Designing a minibinder against a Streptomyces acyl carrier protein

The surface to cover on this acyl carrier protein, from an unclassified Streptomyces, is mostly helical: an exposed strip of leucine, valine and phenylalanine, bordered by glutamates and the odd arginine. Every structure and binding effect I describe is a computational prediction rather than a measurement.

Target sequence: MMDDLRTNTPEQGVDQAYAREVVLRVVAAYAPDGSGGITPATVLEEELGYNSLRLVELSFAIEELFGLGSPGTTHLPPIETVAQLQDFVAATVAAGTSEPPTPEAVEDALARV

Starting binder, 91 residues: SFERELELFRRVFRLARRAGSKDAEKVFRYLLFAALLEHGPKDVDEEEERREIAEVDDPLEVIDSFIEEARREGDRELVDFLRYRRRRFAQ

Predicted structure:
């Protein structure tokens, strides 16, 4: 619980912050109802127009960018807010079960949306 | 199984994203929409998805071009899946 004798490496914190930024940008790009003023507190369904179909599409995009989704993999957990998705993805980066995409890969993906 | 269908949809959406084709994304989103409905009531916007697919000039040609891409990659399971979904769409 408390990590009194250890600290996270600065590199892990930078990777997690980057992952959160990428998630926010991808959520904005795939939002059915547009994306003005999106924050971590934004509710995907009520504020951005996501529904079951569009959440599946969003999950596919996130999984591809971060290298998630091995054969037979689980989908994203039930997600209500941008922060919940950011926290999930950042946790997979911290655990080493995903890799943050390169900035070039992010720009390419966003240009195609 | 529905999980298997989702994996096949992952593959075709990956192809569509690599191709940079917004028309393909609309078509395959519509096919995914149909597959979701087959598995029970879902929180989806049917009017929105019908409106978006109507913007695509030739959805069957889009599906056919991706069947050919899947064939070139040697992904026979994806070819068979897309042919099945093409048939259902054309009905």
């Amino acid at each position: 619980m408390m990590d009194d004798l250890r600290t996270n490496t600065p590199e892990q914190g930078v990777d997690q912050a980057y992952a959160r930024e990428v998630v926010l940008r991808v959520v904005a790009a795939y939002a059915p109802d547009g994306s003005g003023g999106i924050t971590p507190a934004t509710v995907l369904e009520e504020e951005l127009g996501y529904n079951s179909l569009r959440l599946v599409e969003l999950s596919f995009a996130i999984e591809e960018l971060f290298g998630l989704g091995s054969p037979g993999t689980t989908h994203l957990p039930p997600i209500e807010t941008v922060a919940q998705l950011q926290d999930f993805v950042a946790a997979t980066v911290a655990a080493g079960t995903s890799e943050p995409p390169t900035p070039e890969a992010v720009e390419d993906a966003l240009a195609r949306v | 199984s529905f999980e298997r269908e989702l994996e096949l949809f992952r593959r075709v959406f990956r192809l569509a994203r690599r191709a940079g084709s917004k028309d393909a994304e609309k078509v395959f989103r519509y096919l995914l929409f149909a597959a979701l409905l087959e598995h029970g009531p879902k929180d989806v916007d049917e009017e929105e998805e019908r409106r978006e697919i109507a913007e695509v000039d030739d959805p069957l040609e889009v599906i056919d071009s991706f069947i050919e891409e899947a064939r070139r990659e040697g992904d026979r399971e994806l070819v068979d899946f897309l042919r099945y979904r093409r048939r259902r769409f054309a009905q």

At the start, binder helix 1 lays F9, R10 and F13 against target F60, while helix 2 gathers R29, L32, F33 and L36 around target L53. Glutamates on binder helix 3 pair with target R54. Each mutant is compared with its parent, the best design so far. Residues belong to the binder unless marked as the target's.

1. The first mutant combines F33W and E49D, and the predicted outcome is a large decline in binding. F33 and E49 both rest against target L53, whereas their replacements only graze it, and the shorter D49 loses the salt bridge to target R54. Rearranged hydrogen bonds between D43 and target S52 evidently don't compensate. Either substitution could be responsible, and both are dropped.

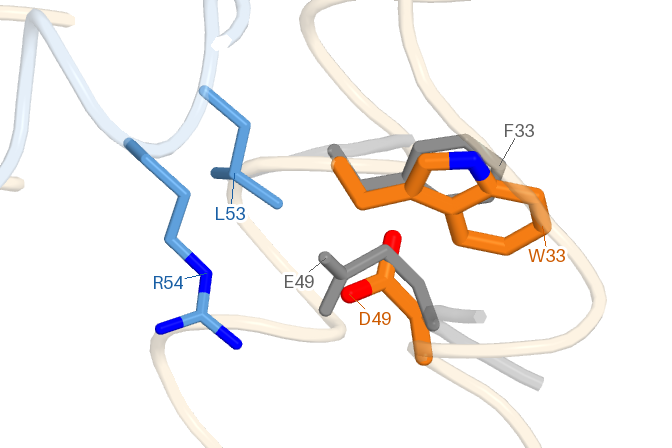
F33W and E49D beside target L53 and R54, with old side chains gray, new ones orange and target residues blue. The close-ups each come from a single predicted structure, whose polar contacts are dashed; the text counts only contacts that most of the models share.

2. With L6M and E49I, the binder is expected to associate less readily than the parent. I49 still sits against target L53 but cannot form the salt bridge to target R54. M6 keeps a faint contact with target F60 and loses the one with target V56. The missing charge pair may matter, but the substitutions aren't separated. The parent stays.

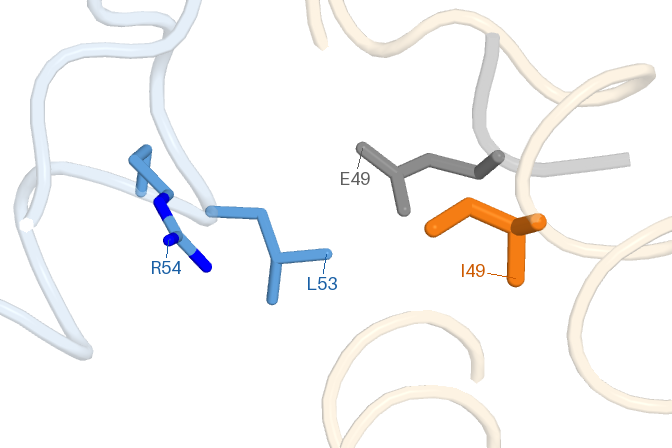
E49I shown with target L53 and R54.

3. Set the F13R mutant against the parent, and the mutant is predicted to bind tighter. Like the phenylalanine, R13 lies against target F60, and it adds a salt bridge to target E64. Arginine plausibly suits this boundary because it has a hydrocarbon stem and a charged tip. The pose also shifts: F28 meets target F60, P41 meets target S52, E25 no longer crowds the like-charged target E57, and E49 loses its bridge to target R54. F13R is carried forward.

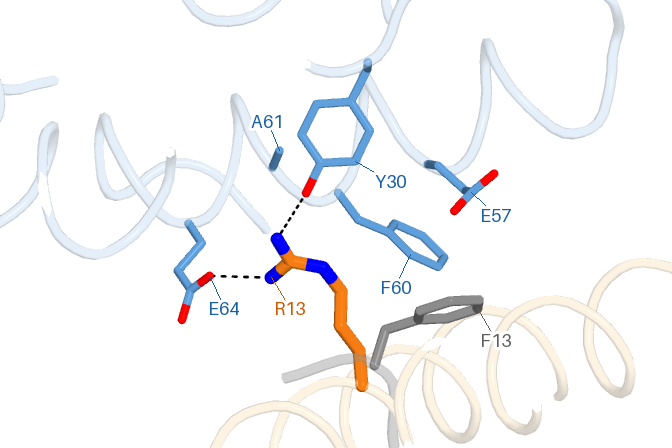
F13R among target Y30, E57, F60, A61 and E64.

4. For the mutant with E3I and R10E, computed binding resembles the parent's. Position 3 has no lasting contact with the target in either form. E10 still leans on target F60, but the salt bridge to target E63 becomes a close approach of like charges. That sounds costly, so the flat result suggests this bridge contributes little. Neither substitution is kept.

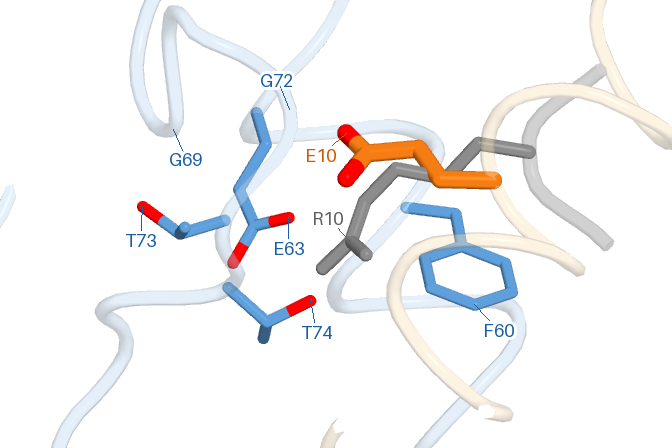
R10E with nearby target residues, including F60, E63 and G69.

5. The substitution here is L36K, and the result is a steep fall in predicted binding. L36 normally nestles against target L53. The mutant has no reliable bound structure, so there are no new contacts to inspect. The likely problem is putting a charge into a hydrophobic contact, where it would have to shed water. Leucine stays.

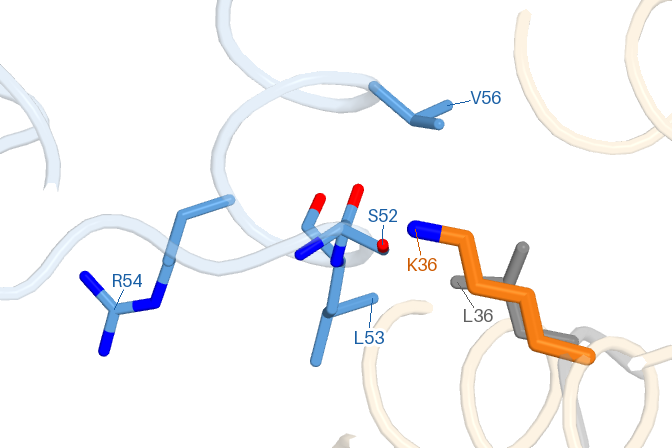
The L36K mutant laid onto the parent's pose, near target S52, L53, R54 and V56.

6. Given L32Y and D45W, the binder is modelled as associating far less readily than the parent. In the parent, L32 fits against target L53 and V56, while D45, in a loop, only brushes target N51. The mutant cannot be placed on the target with any certainty. I suspect tyrosine is too bulky for the leucine's slot, though the tryptophan can't be excluded. Both are discarded.

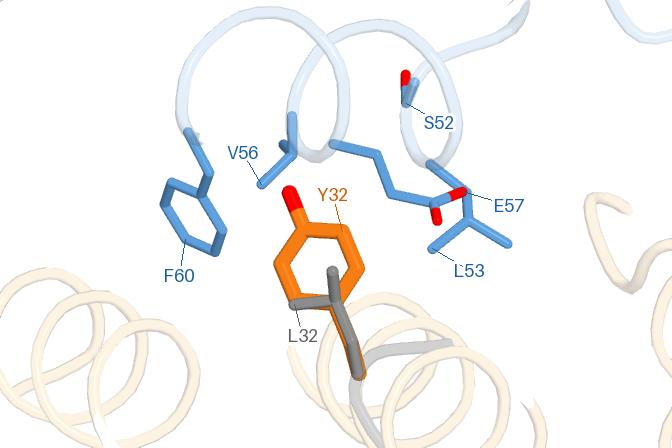
L32Y, with the mutant laid onto the parent's pose, near target S52, L53, V56, E57 and F60.

7. Compare the mutant carrying G20L and E61A with the parent, and its predicted binding is tighter. G20, in a loop, makes no sustained contact, and L20 just reaches target R112. Position 61, on helix 4, doesn't engage the target before or after. These contacts don't explain the gain, and neither substitution can take the credit alone. Both join F13R in the new parent.

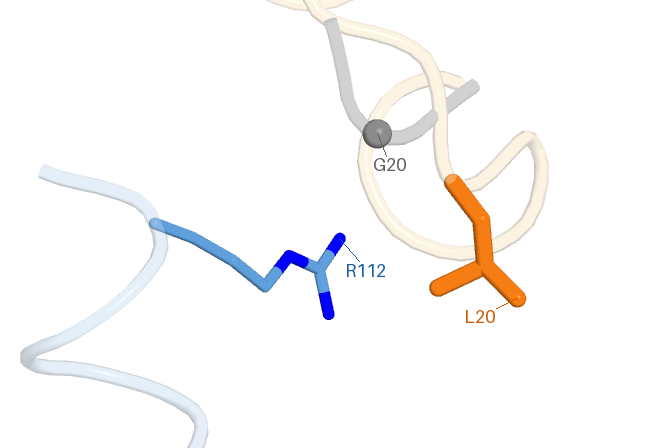
G20L shown with target R112.

8. Predicted binding of the F33A mutant is about level with the parent's. Alanine still contacts target L53, so the aromatic ring appears dispensable. Elsewhere, a backbone hydrogen bond forms between D43 and target N51, while that between R17 and target R112 disappears. The parent keeps F33.

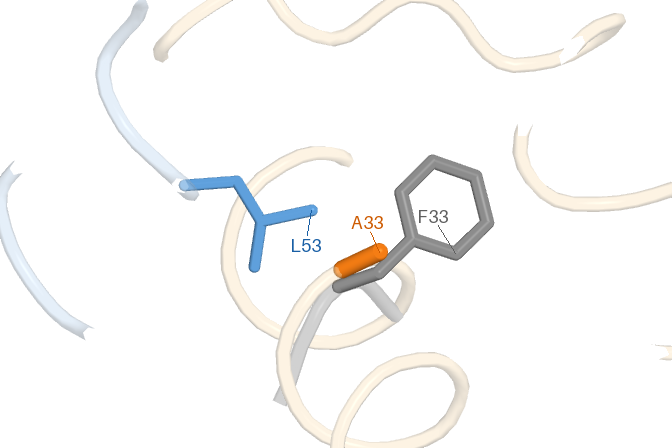
F33A next to target L53.

9. Next the binder takes D45E, with essentially no change in computed binding. Aspartate and glutamate alike only skim target N51 from this loop. The extra methylene preserves the charge and finds no new partner, which fits the result. It isn't adopted.

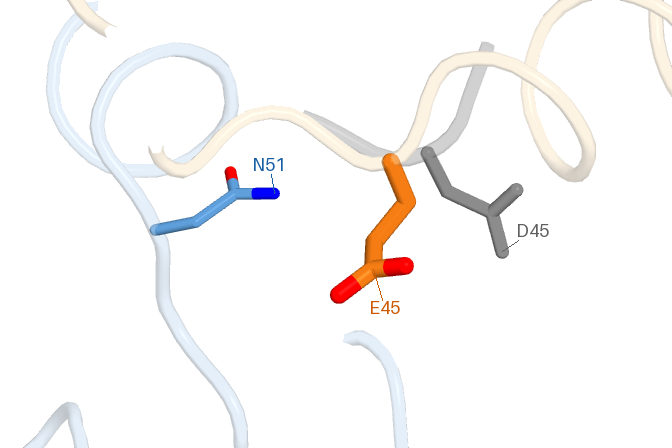
The binder's D45E substitution beside target N51.

10. The mutant with F9L and K22R is expected to associate about as readily as the parent. The smaller L9 gives up most of the contact F9 has with target F60. Meanwhile R22 hydrogen bonds to the backbone of target R112 and V113, where K22 has no regular partner. A loss and a gain may cancel, or both may be minor. The parent is unchanged.

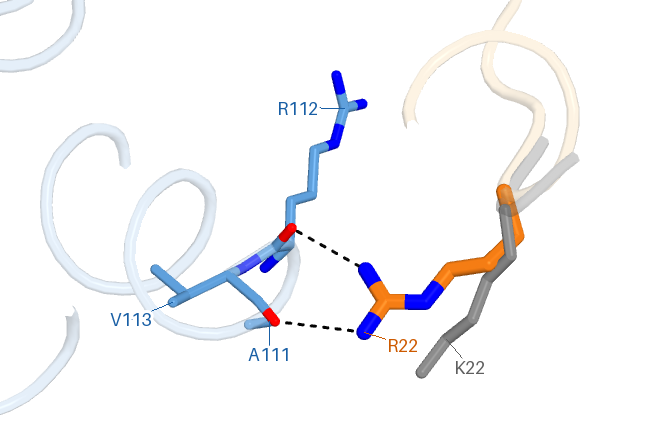
K22R with target A111, R112 and V113.

11. Now A16P versus the parent: the mutant is predicted to bind more weakly. Neither side chain holds a contact with the target, but position 16 lies in helix 1, and proline lacks the amide hydrogen that helical hydrogen bonding uses. Next door, R17 loses its salt bridge to target E64 and its backbone hydrogen bond to target R112, while R13 ends up near that same positive residue. A distorted helix is the natural inference. Alanine stays.

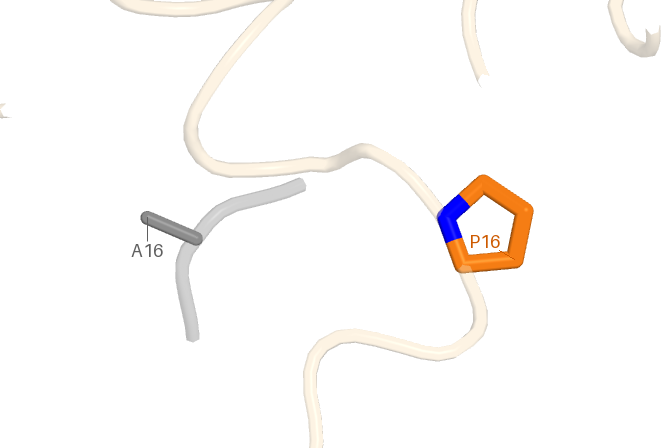
A16P, with the parent binder laid onto the new pose and no target residue close enough to draw.

12. With L6A and R13E together, computed binding trails the parent's. Both positions still touch target F60, but E13 cannot make the arginine's salt bridge to target E64. Contacts from P41 and D43 to target S52 are also lost or rearranged. Given mutant 3, I suspect the charge reversal, though the smaller side chain at position 6 may contribute. Neither is retained.

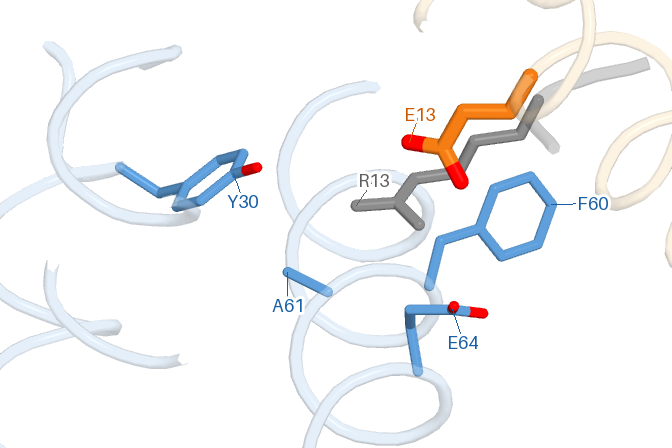
R13E among target Y30, F60, A61 and E64.

13. The binder receives E48A, and predicted binding stays about the same. In the starting design E48 forms a salt bridge from helix 3 to target R54, but in this parent it hardly reaches that residue. Alanine removes what little contact remains, so there is presumably not much to lose. E48 remains in the parent.

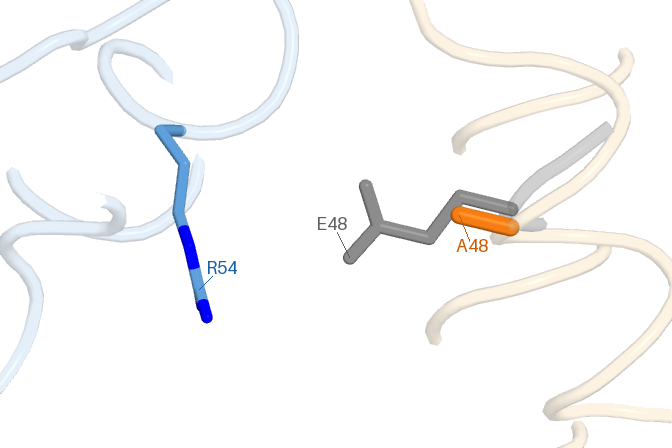
E48A shown with target R54.

14. In the model, the F9Q mutant associates about as readily as the parent. Glutamine lies against target F60 just as phenylalanine does, despite its polar end. Together with mutant 10, this suggests that position 9 doesn't need an aromatic ring. The substitution isn't carried forward.

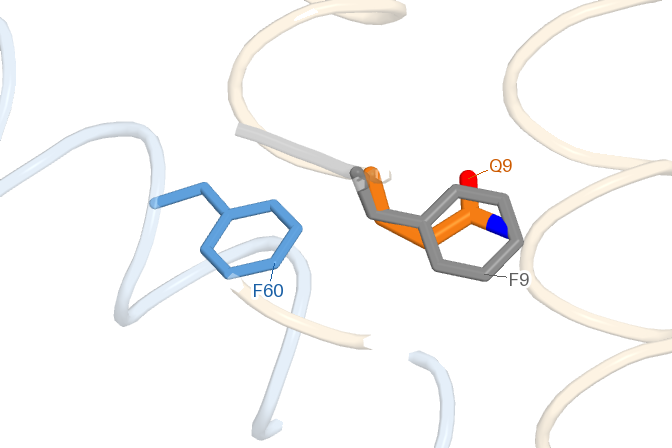
F9Q beside target F60.

15. Put the mutant with F33A and E49K beside the parent, and they are predicted to bind about equally. Both positions keep their contact with target L53, and D43 again picks up a backbone hydrogen bond to target N51. E49 has no salt bridge in this parent, which may be why reversing its charge is tolerated. The parent stands.

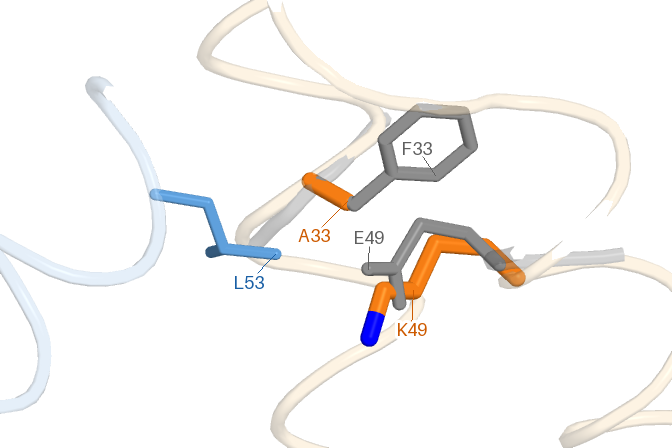
F33A and E49K around target L53.

16. Computed binding for the mutant with L6R and E49M is close to the parent's. R6 preserves the leucine's contact with target F60 and adds a hydrogen bond to target S59 and a salt bridge to target E63. M49 takes over the contact with target L53. The interface looks richer, so the contacts don't explain the flat result; exposed polar pairs often gain little over their interactions with water. Neither substitution is kept.

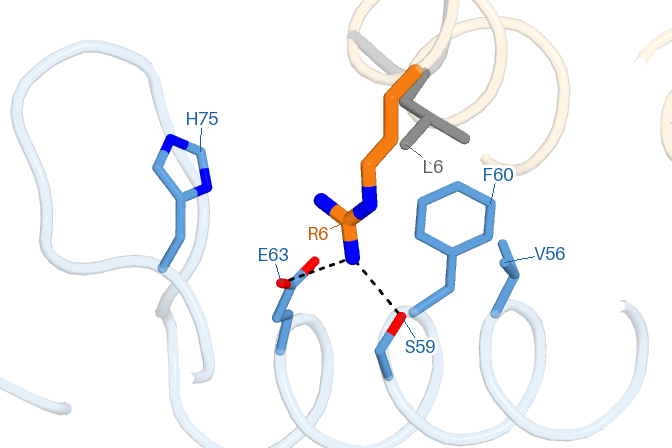
L6R with target V56, S59, F60, E63 and H75.

17. R10K and E48F go in together, and the predicted effect on binding is negligible. Lysine does the arginine's job, lying on target F60 and pairing with target E63. F48, like the glutamate, only grazes target R54. R17 trades its bonds to target E64 and R112 for a hydrogen bond to the backbone of target A109, so losing those bonds probably isn't the whole story in mutant 11. The parent is retained.

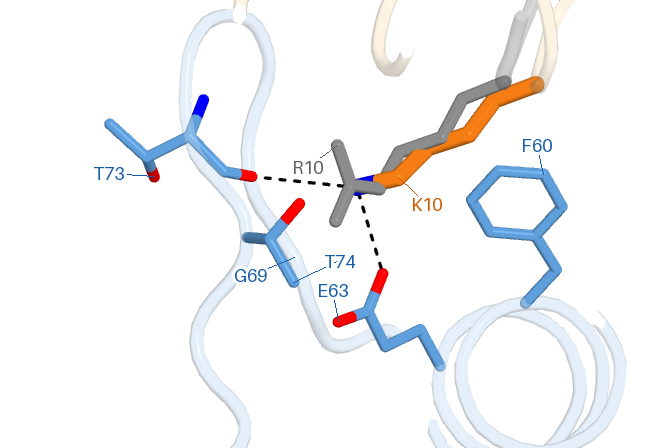
R10K with nearby target residues, including F60, E63 and G69.

18. The R29I mutant is expected to associate about as readily as the parent. Isoleucine maintains the packing of helix 2 against target L53 and E57. It gives up the salt bridge to target E57 but also removes a positive charge near target R54, which pairs with E49 again. These effects may offset one another, and R29 stays.

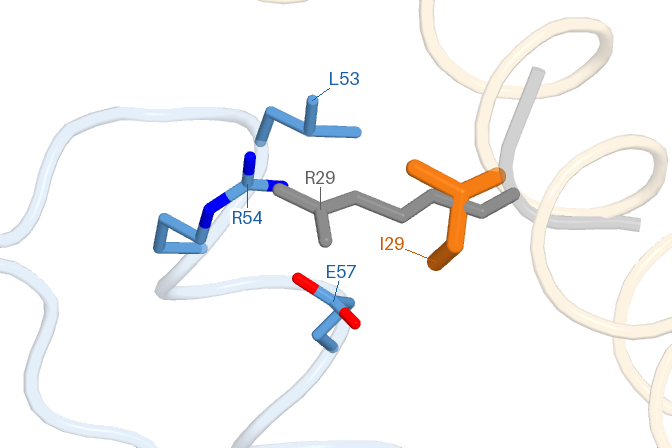
R29I beside target L53, R54 and E57.

The best design overall is mutant 7, which carries F13R, G20L and E61A. It is predicted to bind better than the starting design, and its interface is modelled with confidence.

Final sequence: SFERELELFRRVRRLARRALSKDAEKVFRYLLFAALLEHGPKDVDEEEERREIAEVDDPLAVIDSFIEEARREGDRELVDFLRYRRRRFAQ

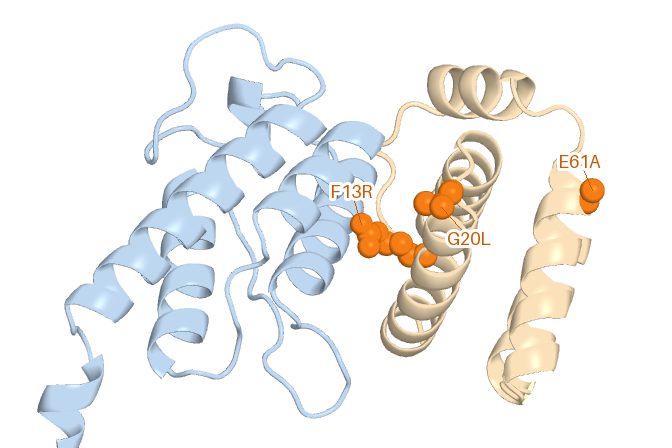
The whole final complex, with the target pale blue, the binder pale orange and the side chains changed by F13R, G20L and E61A as orange spheres.

So what does this target want? The predictions favor hydrophobic cover over target L53 and V56, supplied by the leucines at binder positions 32 and 36. Around target F60 they favor side chains with some hydrocarbon to offer, here L6, F9, R10, R13 and F28. Position 13 gives the clearest lesson, since arginine there can both cover that ring and reach target E64. L20 and A61 are favored as a pair, for reasons the contacts leave open.

Other positions are more forgiving in the models: 9 accepts glutamine, 10 either charge, 29 isoleucine, and 33 and 48 alanine. An extra salt bridge or hydrogen bond at the rim doesn't guarantee a gain. The predictions argue against lysine at 36 and proline at 16 in helix 1. With less certainty, because these come from paired substitutions, they also argue against tyrosine at 32, an acid at 13, tryptophan at 33 combined with aspartate at 49, and methionine at 6 combined with isoleucine at 49.